# Redesigning a minibinder against a Brassicaceae lipid-transfer superfamily protein

The target is a bifunctional inhibitor/lipid-transfer protein/seed storage 2S albumin superfamily protein from Brassicaceae.

Target sequence: MKEQIFCQFLVVMMLLSSSQIQGERCNDSGIEVLRGCPDSIDKELPTPPRPSQGCCTLVRIIGMECVCEVINKEIEAAIDMQKLVNVAAACGRPLAPGSQCGSYLVPGGMIRH

Starting binder: DDFRKKFRAIFEFLQMLLERRFLRRNGGDKRAVKELTKEMTKEFDYFVEKKEDPTEEELKSILSRLYRYWKKFLKKNA

This is the structural model for those sequences.
């Protein structure tokens, strides 16, 4: 009984914490992630390096919702959006398949009929 | 006001990427990069900070123009 209530409380607290983080204004915080991960997302590097510890710290703290919010046409022209998806996954904050980041559709969102 | 800060941050990120590309290609003529960066920053500051009420479309236009100018500079100095 008490263990079940405690687990439910922890799940609710984790959900509330996640919602509160997503509910806060991002402003331009997503740009800080891009600035911390430049070589791993740069369109011109044919073999991108693995994201650095500093890059992943920013990804985990700021979150990919805020990153996707700042994506515009100029940024999409400068970075490789698939590399950004790969960085998010490598840093433990994967973008959901079929979700959208800027104008980019994250692969793997197939629905069969 | 908030969109001014957002567009400045976007501009600085794009400029950072282009500087990194230039230094990789050229072994790092940092002086030429610093001079170009200073001139582009002055143009951006004038448009965003001095122009009394820039529209979002005007800010997008200046970003696109500066980005294309950087690419042209990189091509000439590659």
């Amino acid at each position: 009984m008490k263990e079940q209530i405690f687990c439910q409380f922890l799940v609710v607290m984790m959900l509330l914490s996640s919602s509160q983080i997503q509910g806060e204004r991002c402003n331009d915080s997503g740009i800080e992630v891009l600035r911390g991960c430049p070589d791993s997302i740069d369109k011109e590097l044919p073999t991108p390096p693995r994201p650095s510890q500093g890059c992943c710290t920013l990804v985990r703290i700021i979150g990919m919702e805020c990153v996707c919010e700042v994506i515009n046409k100029e940024i999409e022209a400068a970075i490789d959006m698939q590399k950004l998806v790969n960085v998010a996954a490598a840093c433990g904050r994967p973008l959901a398949p079929g979700s959208q980041c800027g104008s980019y559709l994250v692969p793997g969102g197939m629905i069969r009929h | 006001d908030d969109f001014r800060k957002k567009f400045r941050a976007i501009f600085e990120f794009l400029q950072m990427l282009l500087e990194r590309r230039f230094l990789r290609r050229n072994g790092g003529d940092k002086r030429a990069v610093k001079e170009l960066t200073k001139e582009m920053t002055k143009e951006f500051d004038y448009f965003v900070e001095k122009k009394e009420d820039p529209t979002e479309e005007e800010l997008k236009s200046i970003l696109s123009r500066l980005y294309r100018y950087w690419k042209k500079f990189l091509k000439k100095n590659a």

All structures and binding outcomes here are computed predictions, not measurements.

## Arginine 24 to isoleucine

Problem: Does a branched hydrocarbon suit this position in the binder's first helix?

Solution: The modelled interface deteriorates. Binder Arg24 forms salt bridges with target Asp39 and Asp42 and rests against Leu45, whereas isoleucine finds no lasting partner. Losing those contacts without a local replacement probably explains the result. The starting design remains the baseline.

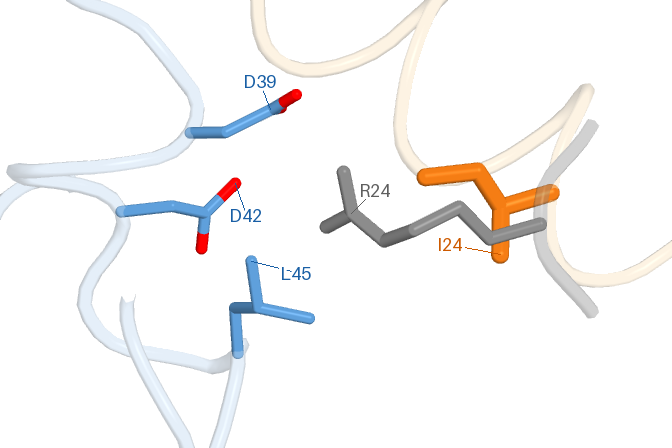
Arginine 24 to isoleucine, with the old side chain gray, the new one orange, and target Asp39, Asp42 and Leu45 blue. Only one of the repeated predictions is pictured each time, with dashes for its possible hydrogen bonds; the text follows the consensus of the predictions, so the two can differ.

## Leucine 17 to methionine and tyrosine 67 to phenylalanine

Problem: What follows from a more flexible side chain in helix 1 and a lost hydroxyl in helix 3?

Solution: The pair is predicted to be advantageous and becomes the baseline. Binder Met17 keeps leucine's contacts with target Pro38 and Asp42, both substituted positions let go of target Ala78, and binder Leu14 gains target Ile75. The packing may settle more comfortably, but neither substitution can be credited alone.

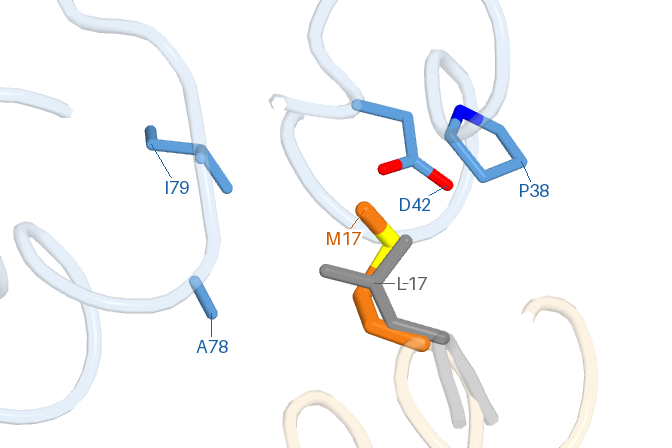
Leucine 17 to methionine, with target Pro38, Asp42, Ala78 and Ile79.

## Phenylalanine 13 to tryptophan and serine 64 to arginine

Problem: How do larger side chains fare in helices 1 and 3?

Solution: They are predicted to be damaging and are dropped. Binder Trp13 keeps phenylalanine's partners, adding target Ala78 and a hydrogen bond to the Leu34 backbone. Binder Arg64 replaces a hydrogen bond to target Glu74 with a salt bridge. However, binder Ala9 and Leu14 lose target Asp28 and Glu74, respectively, so the bulk may disturb neighboring packing.

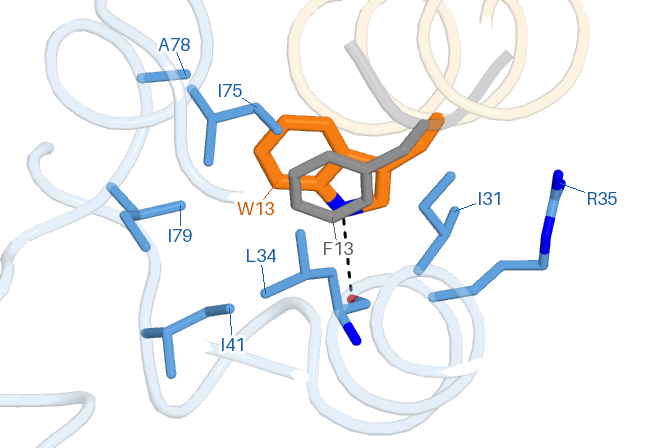
Phenylalanine 13 to tryptophan, with target Leu34, Arg35, Ile75, Ala78 and Ile79.

## Leucine 36 to phenylalanine

Problem: Does an aromatic ring in helix 2 matter?

Solution: The modelled interface improves, giving a new baseline. Neither residue steadily touches the target, although binder Phe67 now lies against target Glu74 and Ala77. The benefit is presumably indirect, perhaps through how the binder's helices fit together.

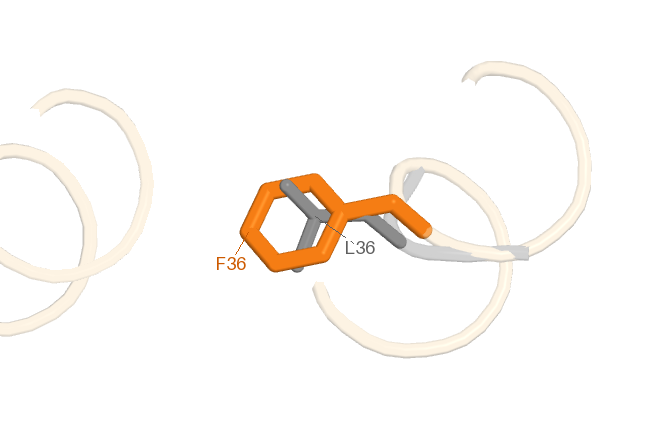
Leucine 36 to phenylalanine, with no target residue close enough to draw.

## Isoleucine 10 to tyrosine and arginine 24 to asparagine

Problem: What happens when helix 1 takes a large ring and a short amide?

Solution: The modelled interface deteriorates sharply, so the baseline stays. Binder Tyr10 retains isoleucine's partners, reaches target Asn72 and hydrogen-bonds to the Val70 backbone. Binder Asn24 only grazes target Asp42, giving up that salt bridge and the Leu45 contact. Crowding at position 10, lost reach at position 24, or both could be responsible.

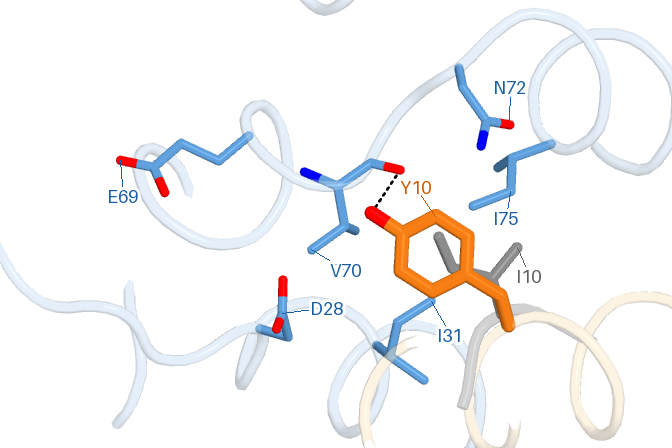
Isoleucine 10 to tyrosine, with target Ile31, Val70, Asn72 and Ile75.

## Leucine 14 to alanine and arginine 24 to leucine

Problem: Can helix 1 spare some bulk and a charge?

Solution: The variant is predicted to be tolerated, but is not kept. Binder Ala14 holds target Glu74 and loses Ile75, while binder Leu24 trades target Asp42 and Leu45 for Glu44. New packing of binder Met17 against target Ala78 and Ile79 may compensate, so arginine at position 24 is not always essential.

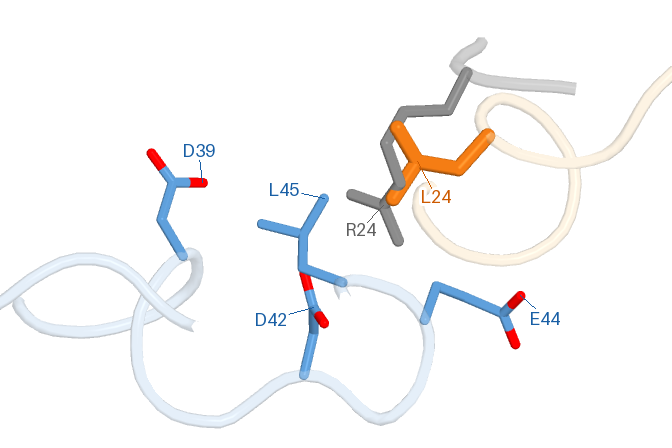
Arginine 24 to leucine, with target Asp39, Asp42, Glu44 and Leu45.

## Isoleucine 10 to valine

Problem: Does one carbon matter at this helix 1 position?

Solution: Removing it is predicted to be damaging. Binder Val10 still meets target Ile31 and Ile75 but no longer reaches Val70. Isoleucine appears to span this hydrophobic patch better, and it stays.

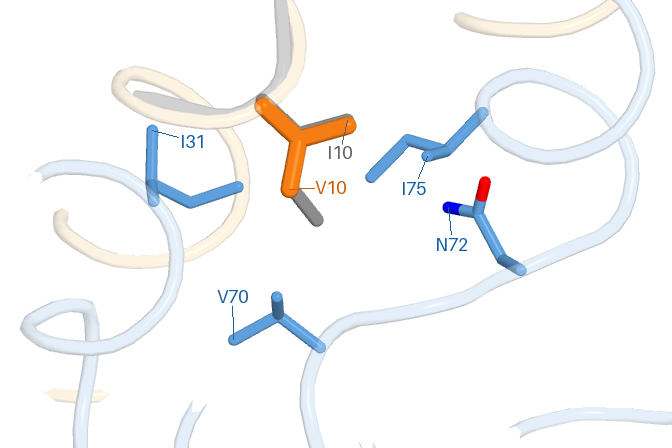
Isoleucine 10 to valine, with target Ile31, Val70, Asn72 and Ile75.

## Leucine 14 to valine and arginine 21 to lysine

Problem: How does helix 1 respond to two conservative substitutions?

Solution: Predicted binding is about the same, and the baseline stands. Binder Val14 keeps target Glu74 and Ile75 and adds Ala78, while binder Lys21 preserves the salt bridge to target Glu44. Each seems able to do its predecessor's job.

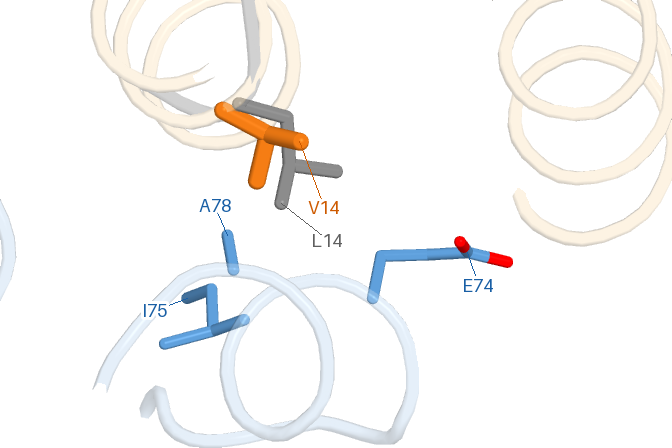
Leucine 14 to valine, with the old binder overlaid on the new pose beside target Glu74, Ile75 and Ala78.

## Isoleucine 10 to lysine and arginine 21 to tyrosine

Problem: What if helix 1 gains a charge at one site and trades one for a ring at another?

Solution: The modelled interface deteriorates, and both are discarded. Binder Lys10 hydrogen-bonds to the target's Val70 backbone but loses Ile31. Binder Tyr21 bonds to the target backbone at Lys43 and Ala78 but forfeits the Glu44 salt bridge. The new bonds apparently cannot repay the lost packing and charge pairing.

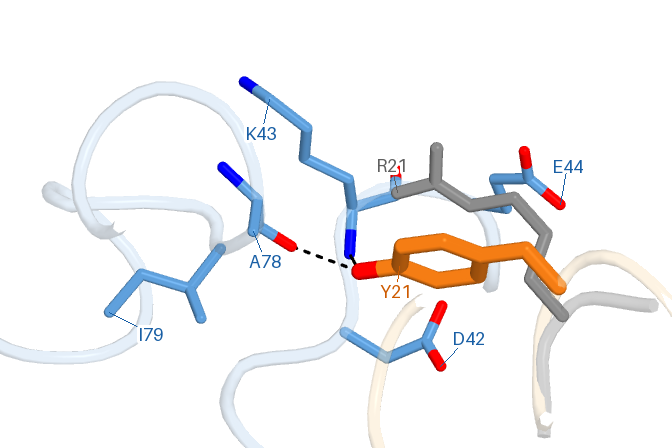
Arginine 21 to tyrosine, with target Asp42, Lys43, Glu44 and Ala78.

## Aspartate 2 to asparagine and methionine 16 to valine

Problem: Do a neutral amide and a shorter hydrophobic side chain suit helix 1?

Solution: Together they are predicted to be damaging, leaving the baseline in place. Binder Asn2 brushes target Asn27, as aspartate does, and also target Arg25. Binder Met16 lies against target Arg35 and Pro38, whereas valine scarcely reaches Arg35. That loss is a plausible cause, though it is not tested alone.

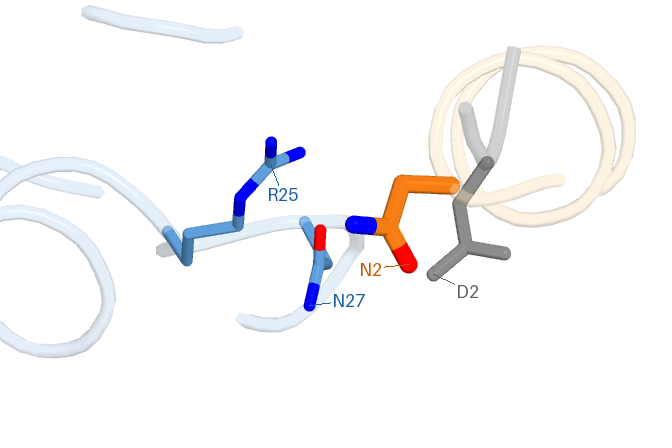
Aspartate 2 to asparagine, with target Arg25 and Asn27.

## Lysine 5 to arginine

Problem: Does the kind of positive charge matter early in helix 1?

Solution: The modelled interface holds steady, and lysine stays. Binder Arg5 touches target Asn27 and Asp28 but lacks lysine's salt bridge to Asp28, seemingly an even trade.

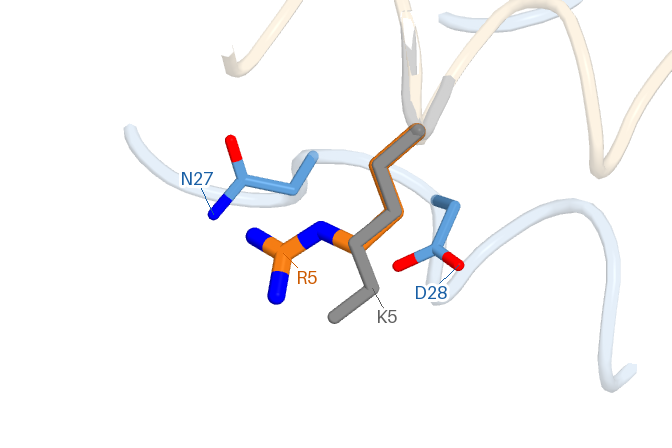
Lysine 5 to arginine, with target Asn27 and Asp28.

## Lysine 5 to arginine and arginine 21 to glutamine

Problem: What if the same substitution comes with a neutral amide farther along the helix?

Solution: The modelled interface improves, and both enter the baseline. Binder Arg5 keeps the salt bridge to target Asp28 this time. Binder Gln21 loses the salt bridge to target Glu44 but still touches it, and hydrogen-bonds to Asp42 and the Ala78 backbone. Since Arg5 alone changes little, glutamine probably drives the gain, though the two may cooperate.

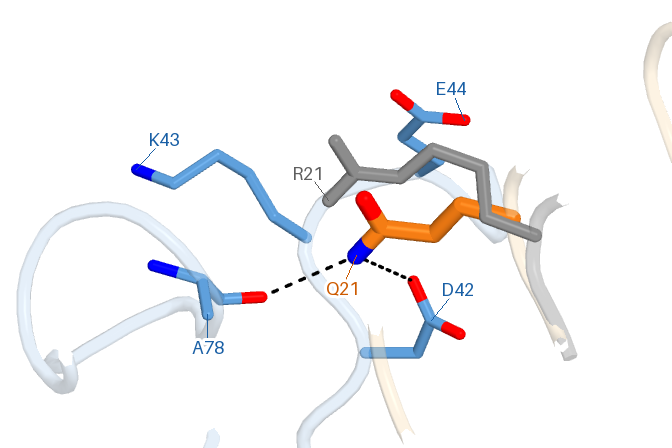
Arginine 21 to glutamine, with target Asp42, Lys43, Glu44 and Ala78.

## Arginine 25 to lysine and arginine 31 to glutamate

Problem: How does a conservative swap in helix 1 combine with a charge reversal in helix 2?

Solution: The combination is predicted to be damaging and is set aside. Binder Lys25 maintains the salt bridge to target Glu44, and binder position 31 has no stable target contact before or after. The contacts do not explain the decline.

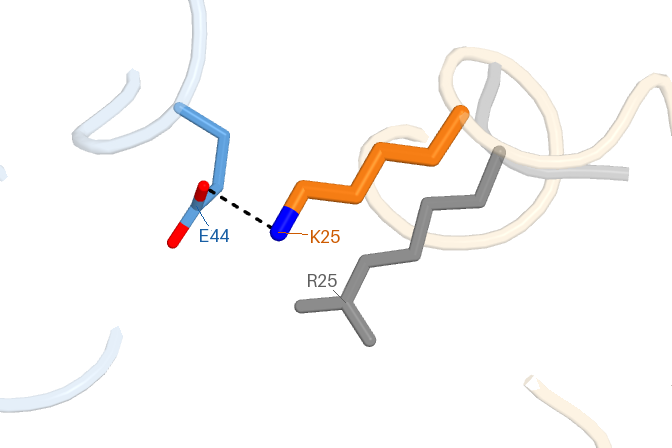
Arginine 25 to lysine, with target Glu44.

## Lysine 30 to arginine and phenylalanine 47 to alanine

Problem: What comes of exchanging basic residues and removing a ring in helix 2?

Solution: The pair is predicted to be tolerated, without displacing the baseline. Neither position engages the target in either form, which fits the lack of effect.

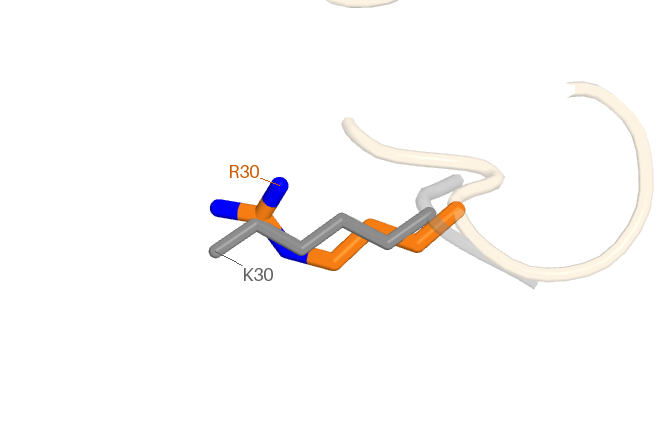
Lysine 30 to arginine, with no target residue near enough to show.

## Aspartate 29 to lysine and tyrosine 46 to glutamate

Problem: Do a reversed charge in the binder's loop and a new acid in helix 2 make a difference?

Solution: They are predicted to be advantageous and are carried forward. Neither site makes lasting target contact, though binder Gln21 gains packing against target Asp42 and binder Met16 loses target Pro38. Altered charge distribution might help, but the contacts offer no clear explanation.

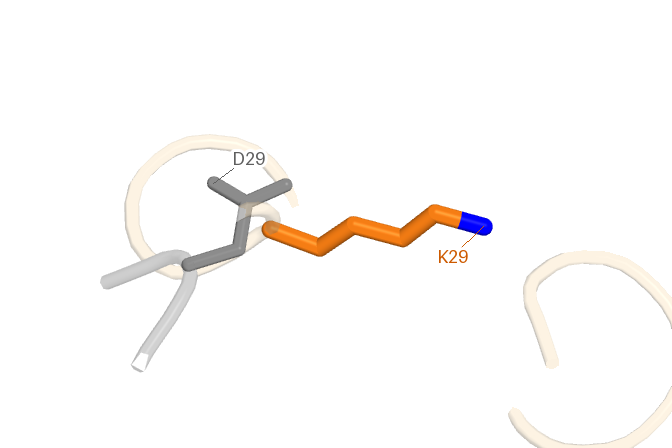
Aspartate 29 to lysine, with no target residue within drawing range.

## Arginine 25 to lysine

Problem: What does this helix 1 substitution do alone?

Solution: The modelled interface is essentially unchanged, so arginine stays. Either residue forms the salt bridge to target Glu44. This points to arginine 31 to glutamate as the earlier liability, although the baseline has since changed.

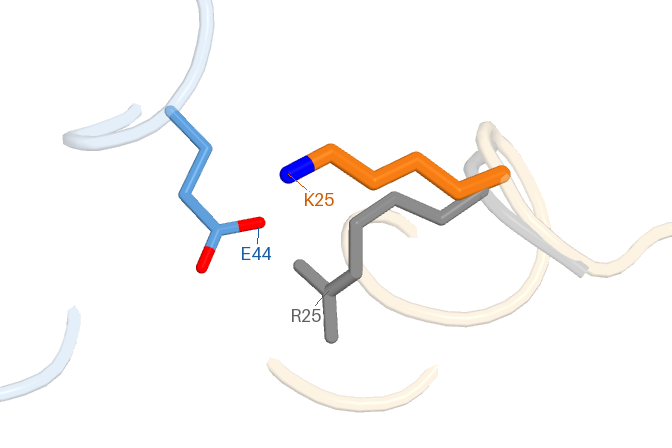
Arginine 25 to lysine, beside target Glu44.

## Lysine 6 to arginine and leucine 14 to methionine

Problem: How do longer side chains of similar chemistry fare in helix 1?

Solution: They are predicted to be severely damaging and are rejected. Binder Arg6 hydrogen-bonds to the target's Glu69 backbone, but loses Val70 and the bond from its own backbone to target Asn27. Binder Asp2 also loses its hydrogen bond to Asn27, and binder Ile10 slips off Val70. Binder Met14 keeps leucine's partners, so disruption around position 6 is the likelier, though unproven, cause.

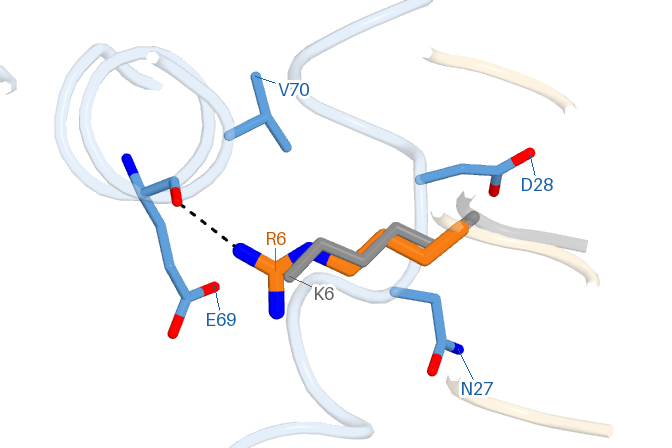
Lysine 6 to arginine, with target Asn27, Asp28, Glu69 and Val70.

## Arginine 4 to lysine and glutamate 58 to glutamine

Problem: What follows from swapping a base in helix 1 and neutralizing an acid in helix 3?

Solution: Predicted binding hardly moves, and the baseline is retained. Neither position has a steady target partner before or after, which probably explains the tolerance.

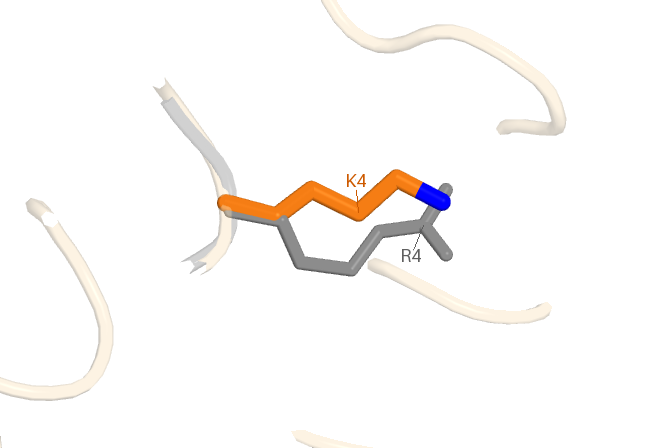
Arginine 4 to lysine, with no target residue close enough to appear.

## The final design and what this target wants

The best design is predicted to bind far better than the start. It carries lysine 5 to arginine, leucine 17 to methionine, arginine 21 to glutamine, aspartate 29 to lysine, leucine 36 to phenylalanine, tyrosine 46 to glutamate and tyrosine 67 to phenylalanine.

Final binder: DDFRRKFRAIFEFLQMMLERQFLRRNGGKKRAVKEFTKEMTKEFDEFVEKKEDPTEEELKSILSRLFRYWKKFLKKNA

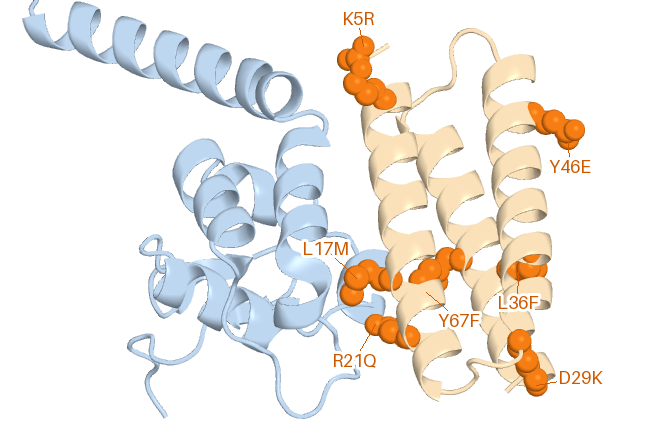
The final complex, with the target pale blue, the binder pale orange and the substituted side chains as orange spheres.

The predictions favor an interface carried by the binder's first helix, with a hydrophobic center. Binder Ile10 spans target Ile31, Val70 and Ile75, and binder Phe13 covers target Leu34, Arg35, Ile75 and Ile79. Binder Leu14 and Met17 extend that surface, with Phe67 supporting from helix 3.

Toward the helix's end, the models favor positive charges and hydrogen-bond donors: binder Arg20, Arg24 and Arg25 pair with target Asp39, Asp42 and Glu44, respectively, while neutral glutamine suits position 21. At its beginning, binder Asp2 and Lys6 hold target Asn27, and a basic residue at position 5 meets target Asp28. Positions away from the target also matter, as binder Phe36 shows.

The predictions argue against shortening binder Ile10 or putting isoleucine at position 24. Paired substitutions suggest caution with tyrosine or lysine at 10, tryptophan at 13, valine at 16, asparagine at 24, glutamate at 31 and arginine at 6. Overall, they favor preserving close hydrophobic packing over adding hydrogen bonds at its expense.